Q: Which surface of the FAD assembly factor SdhE from Aliivibrio fischeri does this antibody Fv cover?

The target: MYSAEEKARVKWACRRGMLELDVVIMPFFDECFEELTEAEQQAFVSLLECDDPDLFTWVMGHGRSDNLAHASMVDKIVEHNLSKLR

The starting binder: VH: QVQLQQSGPRLVRPSQTLSLTCAISGDSVSRRGAYWSWIRQSPSRGLEWLGRTVYLTRWLDDYAVSVKSRITVNPDTSRNQFTLQLNSVTPEDTALYYCARSLFITGQSSGEFDYWGQGTLVTVSS VL: QSALTQPASVSGSPGQSITISCTGTSSDVDLLDYVSWYQQHPDKAPKVLLYEVSKRPSGVSSRFSGSKSGNTASLTISGLQAEDQADYHCSSFIFGLGYVFGGGTKLTVL

A: It covers a mostly helical face and adjoining loops, where hydrophobic side chains lie among acidic ones. All structures and outcomes here are computed predictions, not laboratory measurements. Numbering runs sequentially along each chain; binder residues carry VH or VL, and the rest are the target's.

Q: Should I prioritize VH Tyr35Glu, in CDR-H1?

A: No, predicted binding falls sharply. The tyrosine rests against target Glu20 and hydrogen-bonds to it, whereas the variant cannot be placed reliably. A carboxylate here probably repels Glu20.

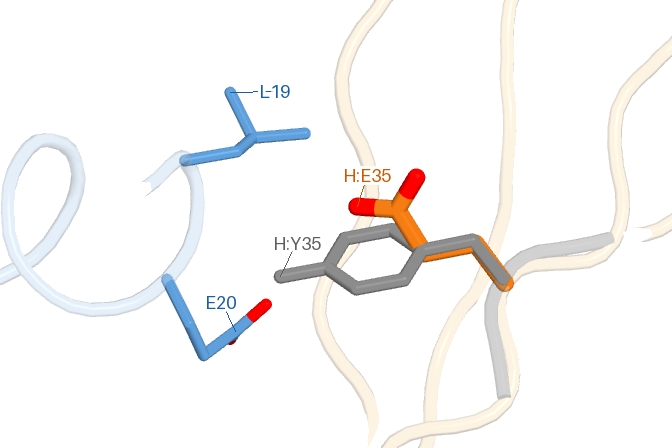
VH Tyr35Glu near target Leu19 and Glu20, with the old binder overlaid on the new pose, the old side chain gray, the new orange and the target's residues blue. In every panel, a dashed line is a polar contact in that particular model; the text goes by what most predictions agree on, which may be fewer bonds.

Q: What is the impact of VL Phe95Leu, in CDR-L3?

A: Predicted binding strength decreases greatly. The ring sits among target Val24, Val59, Val78, Asn81 and Leu82, and without it no dependable pose emerges. Leucine may be too small for this largely hydrophobic pocket.

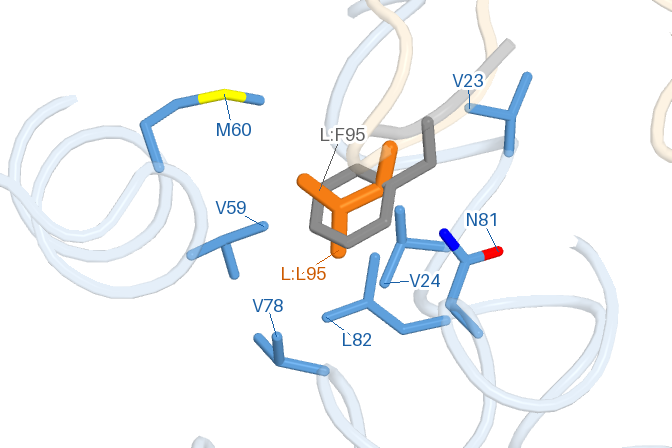
VL Phe95Leu among target Val24, Val59, Val78 and Leu82.

Q: Good or bad for binding: VH Leu60Met, in CDR-H2?

A: Good, as modelled, and it joins the parent sequence, the best design so far. Leucine touches target Pro53 and Phe56; the longer, flexible methionine reaches Phe56, Thr57 and His62. Hydrogen bonds also appear from VH Asp62 to target His62, and from VH Ser109 to the backbone of Gly17 and Leu19.

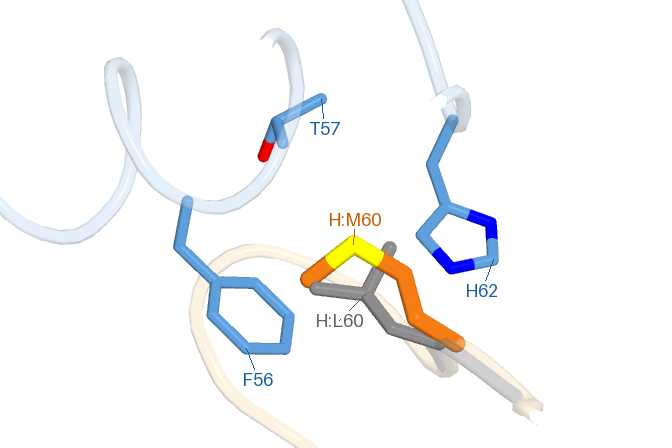
VH Leu60Met with target Phe56, Thr57 and His62, the old binder overlaid on the new pose.

Q: Is binding lost with VH Met60Leu/VL Phe93Tyr?

A: Yes, predicted binding declines. Leucine returns to Pro53 and Phe56, and VH Asp62 loses its bond to His62. In CDR-L3, tyrosine keeps phenylalanine's contacts with Leu19, Glu20 and Val23. This round cannot apportion the blame.

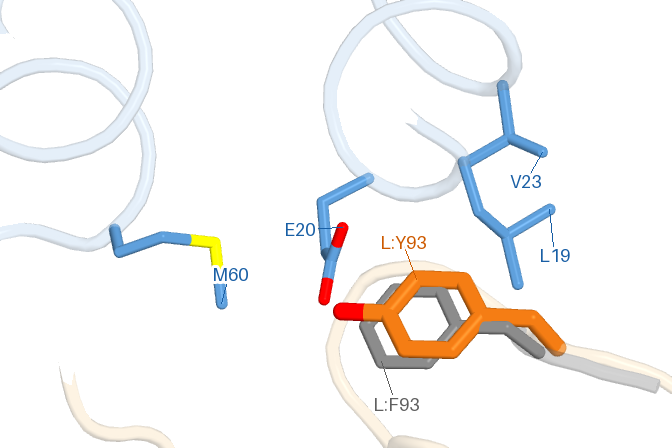
VL Phe93Tyr with target Leu19, Glu20, Val23 and Met60.

Q: Is VL Leu32Glu, in CDR-L1, worth prioritizing?

A: No, binding is expected to fall. Both side chains touch target Val23, but a charged group is presumably a poorer partner for valine. VH Ser109 also loses its hydrogen bond to Leu19.

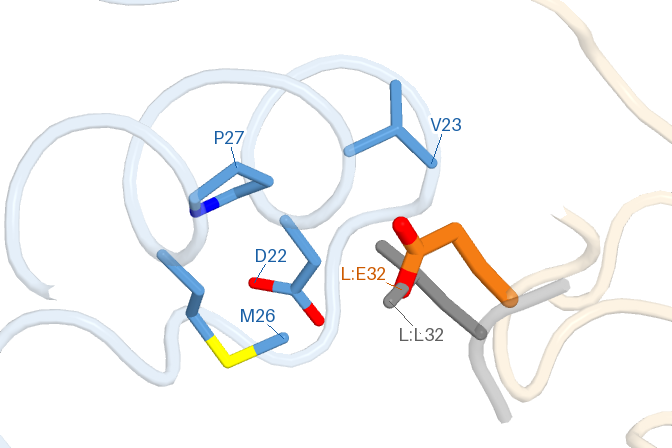
VL Leu32Glu with target Asp22, Val23, Met26 and Pro27.

Q: How does VH Leu56Tyr, in CDR-H2, affect binding?

A: Computed binding strength drops steeply. Leucine lies against target Phe56, while tyrosine meets Met18 in a shifted pose that takes VH Met60 off Thr57 and His62. The larger ring may not fit the original arrangement.

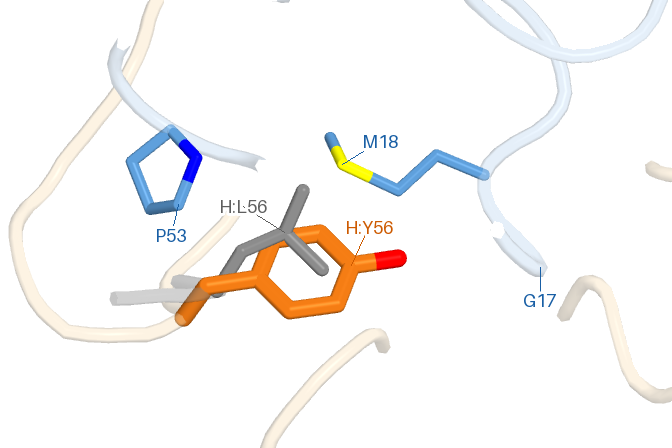
VH Leu56Tyr with target Gly17, Met18 and Pro53, the old binder overlaid on the new pose.

Q: Is VH Ser109Ile, in CDR-H3, good or bad?

A: Very bad, by prediction. Serine nestles against Gly17 and Met18, hydrogen-bonding to the backbone of Gly17 and Leu19. Isoleucine instead meets Leu19, Asp22, Val23 and Met26, and the binder shifts, losing some CDR-H2 contacts. Branching so near the backbone may be awkward here.

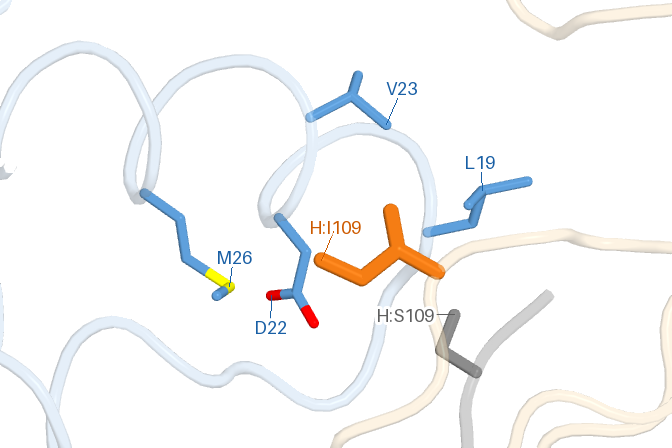
VH Ser109Ile with target Leu19, Asp22, Val23 and Met26, the old binder overlaid on the new pose.

Q: Does VH Ser109Phe cost binding?

A: No, predicted binding is preserved, though the parent sequence keeps serine. Phenylalanine gives up the backbone bonds and leans on Leu19, while VH Phe104 gains Gly17. Size alone therefore does not explain isoleucine's result.

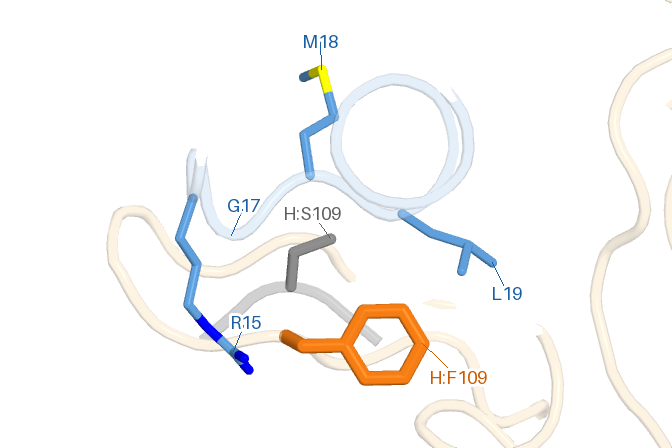
VH Ser109Phe with target Arg15, Gly17, Met18 and Leu19.

Q: Should I prioritize VH Asp61Ser, in CDR-H2?

A: There is no particular reason to; modelled binding is about unchanged. Either residue bonds to target His62 through its own backbone, so the side chain probably matters little.

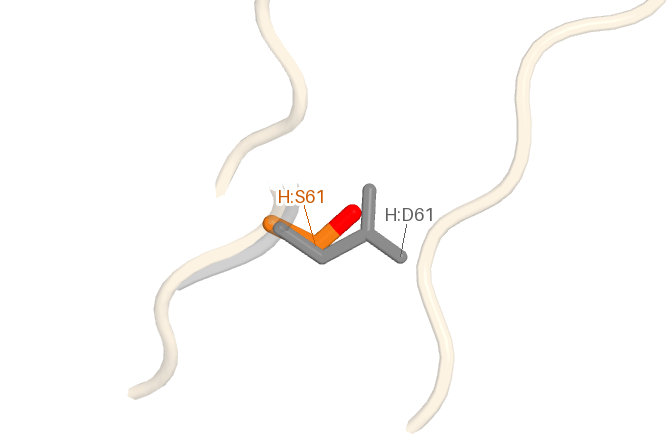
VH Asp61Ser, with no target residue near enough to draw.

Q: What do VL Tyr34Phe/VL Phe95Leu do together?

A: Predicted binding strength decreases greatly, and no trustworthy pose remains. In CDR-L1, the tyrosine touches Leu19 and hydrogen-bonds to Asp22, which phenylalanine's side chain cannot do. Since VL Phe95Leu is very damaging alone, the hydroxyl's worth stays unknown.

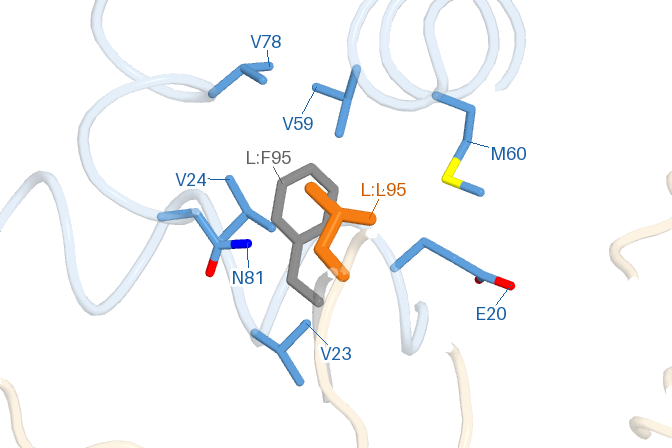
VL Phe95Leu among target Val24, Val59, Met60 and Val78.

Q: Good or bad: VL Asp30Arg, in CDR-L1?

A: Good in the prediction, and it enters the parent sequence. Aspartate has no lasting contact, whereas arginine lies against Pro27 and forms a salt bridge with target Asp30. A long, positive side chain plausibly suits this acidic stretch of helix.

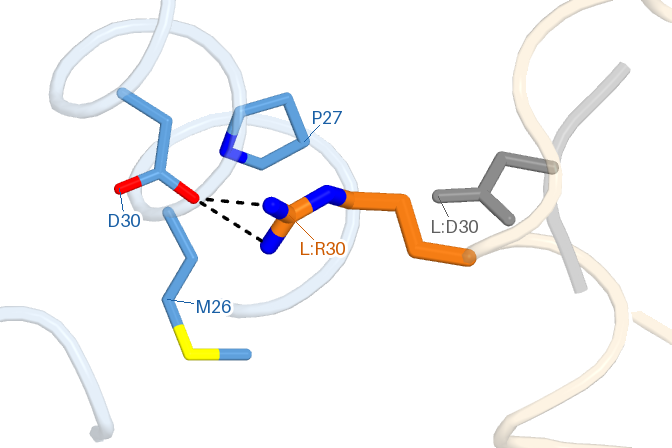
VL Asp30Arg with target Met26, Pro27 and Asp30.

Q: Is binding lost with VL Ile94Tyr, in CDR-L3?

A: Yes, computed binding declines. Both residues only graze Leu85, so their own contacts do not explain it. Elsewhere, VL Glu52 loses a salt bridge to Arg15 and VL Arg30 nears the like-charged Lys84, which may contribute.

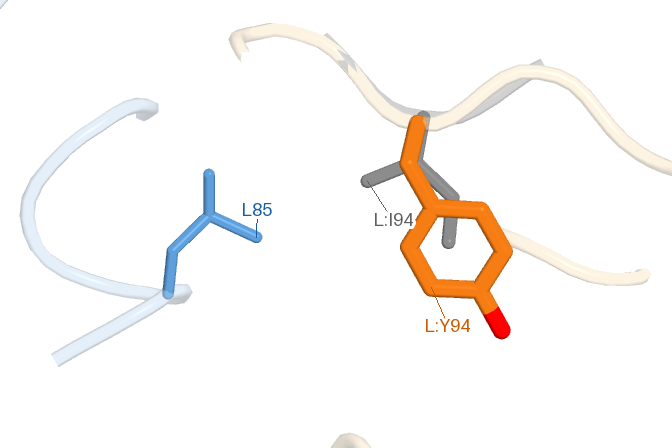
VL Ile94Tyr beside target Leu85.

Q: Does VH Asp61Leu/VH Ser109Tyr deserve priority?

A: No, predicted binding falls. Leucine keeps the backbone bond to His62. Tyrosine trades serine's bonds to Gly17 and Asp22 for contact with Leu19 and a bond to Glu20, while VH Tyr35 loses Glu20. Neither edit is tested alone.

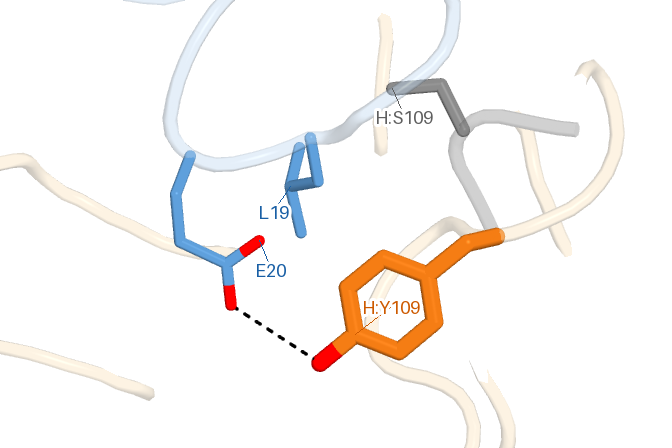
VH Ser109Tyr with target Leu19 and Glu20, the old binder overlaid on the new pose.

Q: What is the impact of VH Met60Gln/VH Ser109Gln?

A: Modelled binding strength decreases. VH Gln60 retains methionine's partners and adds a hydrogen bond to target Thr57, while VH Gln109 exchanges the bonds to Gly17 and Asp22 for contact with Leu19. Taking polar amides out of water may cost more than it returns, but either edit could be responsible.

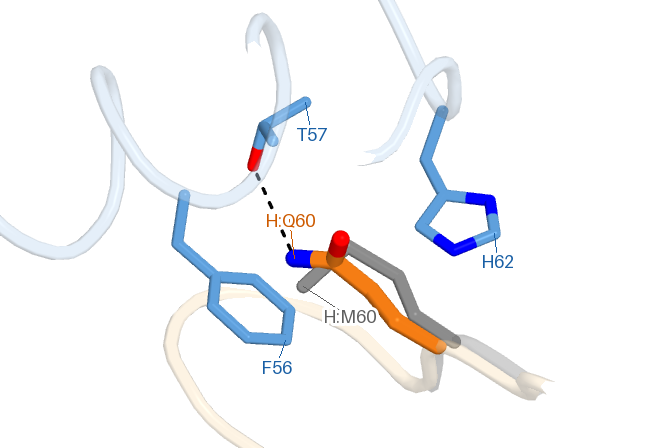
VH Met60Gln with target Phe56, Thr57 and His62.

Q: Is VL Glu52Asp, in CDR-L2, good or bad?

A: Neither, as predicted, so glutamate stays. The shorter aspartate loses the salt bridge to Arg15, suggesting that this pairing adds little.

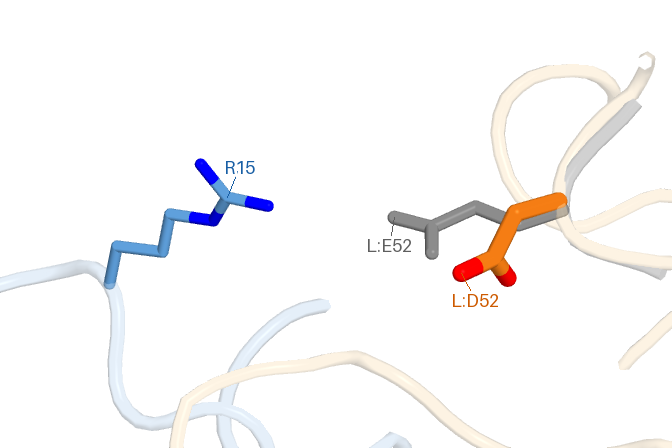
VL Glu52Asp near target Arg15.

Q: Is binding lost with VH Tyr35Phe/VL Phe93Tyr?

A: No, a slight gain is predicted, and both join the parent sequence. VH Phe35 keeps target Phe56 but lets go of Glu20, so that hydrogen bond seems dispensable here. VL Tyr93 retains Leu19, Glu20 and Val23, and VH Thr57 gains Pro53 and a bond to target Thr57. The credit belongs to the pair.

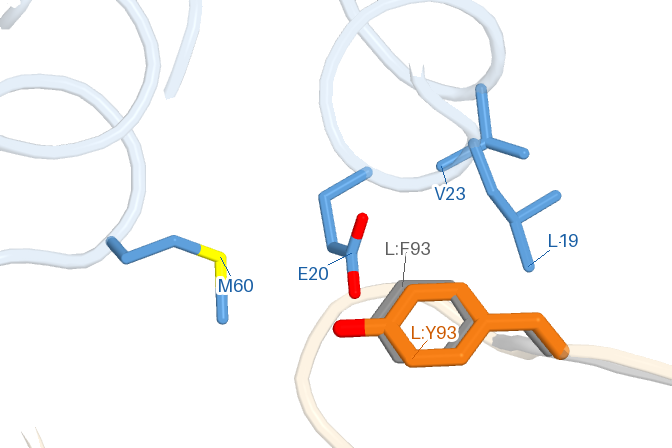
VL Phe93Tyr beside target Leu19, Glu20, Val23 and Met60.

Q: Should I prioritize VH Phe104Pro/VH Ser110Asp, in CDR-H3?

A: Not especially; expected binding is about the same. Proline largely surrenders the ring's contacts with Gly17, Met18 and Asp52. Where serine hardly reaches the target, aspartate pairs with Arg15 and bonds to Leu19's backbone, but sits near the like-charged Asp22. Gains and losses may cancel.

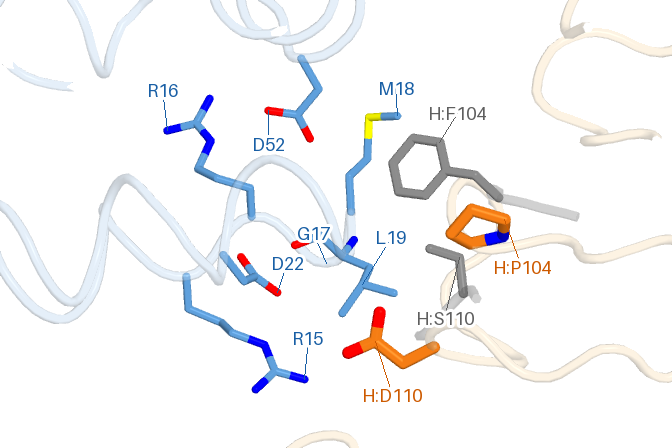
VH Phe104Pro/VH Ser110Asp with target Arg15, Gly17, Met18, Leu19, Asp22 and Asp52.

Q: How does VH Ser110Leu affect binding?

A: Predicted binding strength is essentially unaffected, so serine stays. Serine only brushes Gly17 and Leu19, while leucine settles against both and Met18. More contact need not mean a better design.

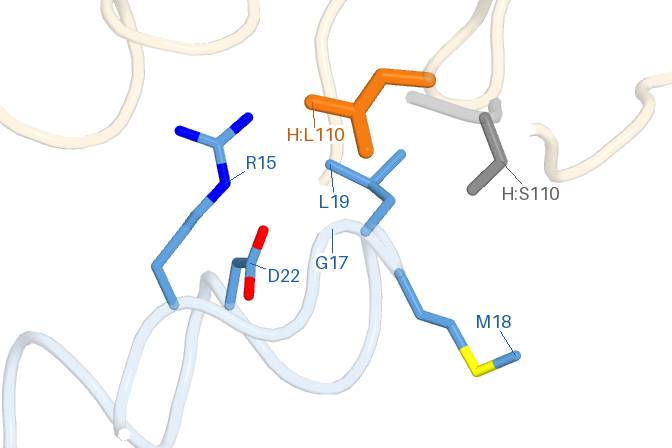
VH Ser110Leu with target Gly17, Met18 and Leu19.

Q: Good or bad on this parent sequence: VH Met60Leu alone?

A: Neither, by prediction, and methionine stays. Leucine loses target Thr57 but holds Phe56 and, unlike in earlier rounds, His62. Methionine's advantage apparently depends on the surrounding sequence.

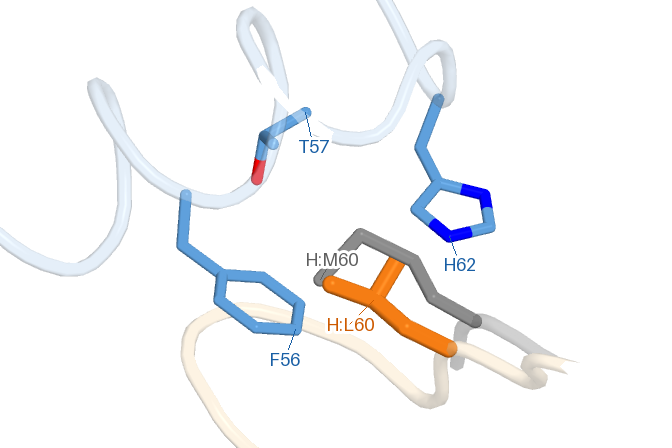
VH Met60Leu with target Phe56, Thr57 and His62.

Q: Which design ranks best overall?

A: The one carrying VH Tyr35Phe/VH Leu60Met/VL Asp30Arg/VL Phe93Tyr. Its predicted binding is far better than the start's, and its interface is modelled with confidence.

Its sequence: VH: QVQLQQSGPRLVRPSQTLSLTCAISGDSVSRRGAFWSWIRQSPSRGLEWLGRTVYLTRWMDDYAVSVKSRITVNPDTSRNQFTLQLNSVTPEDTALYYCARSLFITGQSSGEFDYWGQGTLVTVSS VL: QSALTQPASVSGSPGQSITISCTGTSSDVRLLDYVSWYQQHPDKAPKVLLYEVSKRPSGVSSRFSGSKSGNTASLTISGLQAEDQADYHCSSYIFGLGYVFGGGTKLTVL

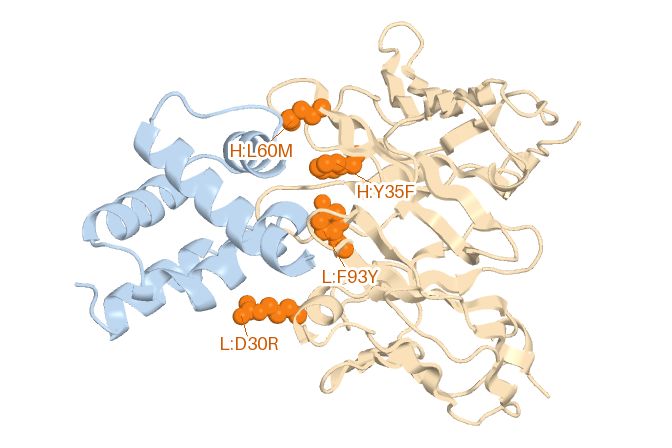
The whole final complex, with the target pale blue, the binder pale orange and side chains that differ from the start as orange spheres.

Q: What does this target want from a binder?

A: The predictions favor phenylalanine at VL 95, in the pocket lined by target Val24, Val59, Met60, Val78 and Leu82, and arginine at VL 30, which ends up paired with target Asp30 and Glu31. In the best design, aromatic rings at VL 34 and VL 93 cover Leu19 and Val23, while VH Arg52 answers the charge of Glu20.

Around target Phe56, they favor an uncharged ring at VH 35, leucine at VH 56 and a hydrophobic side chain at VH 60 that also reaches His62, most consistently methionine. VH 109 accepts serine or phenylalanine, and VH 61, VH 110 and VL 52 show some latitude. They weigh against glutamate at VH 35 or VL 32, leucine at VL 95, tyrosine at VH 56 or VL 94, and isoleucine at VH 109.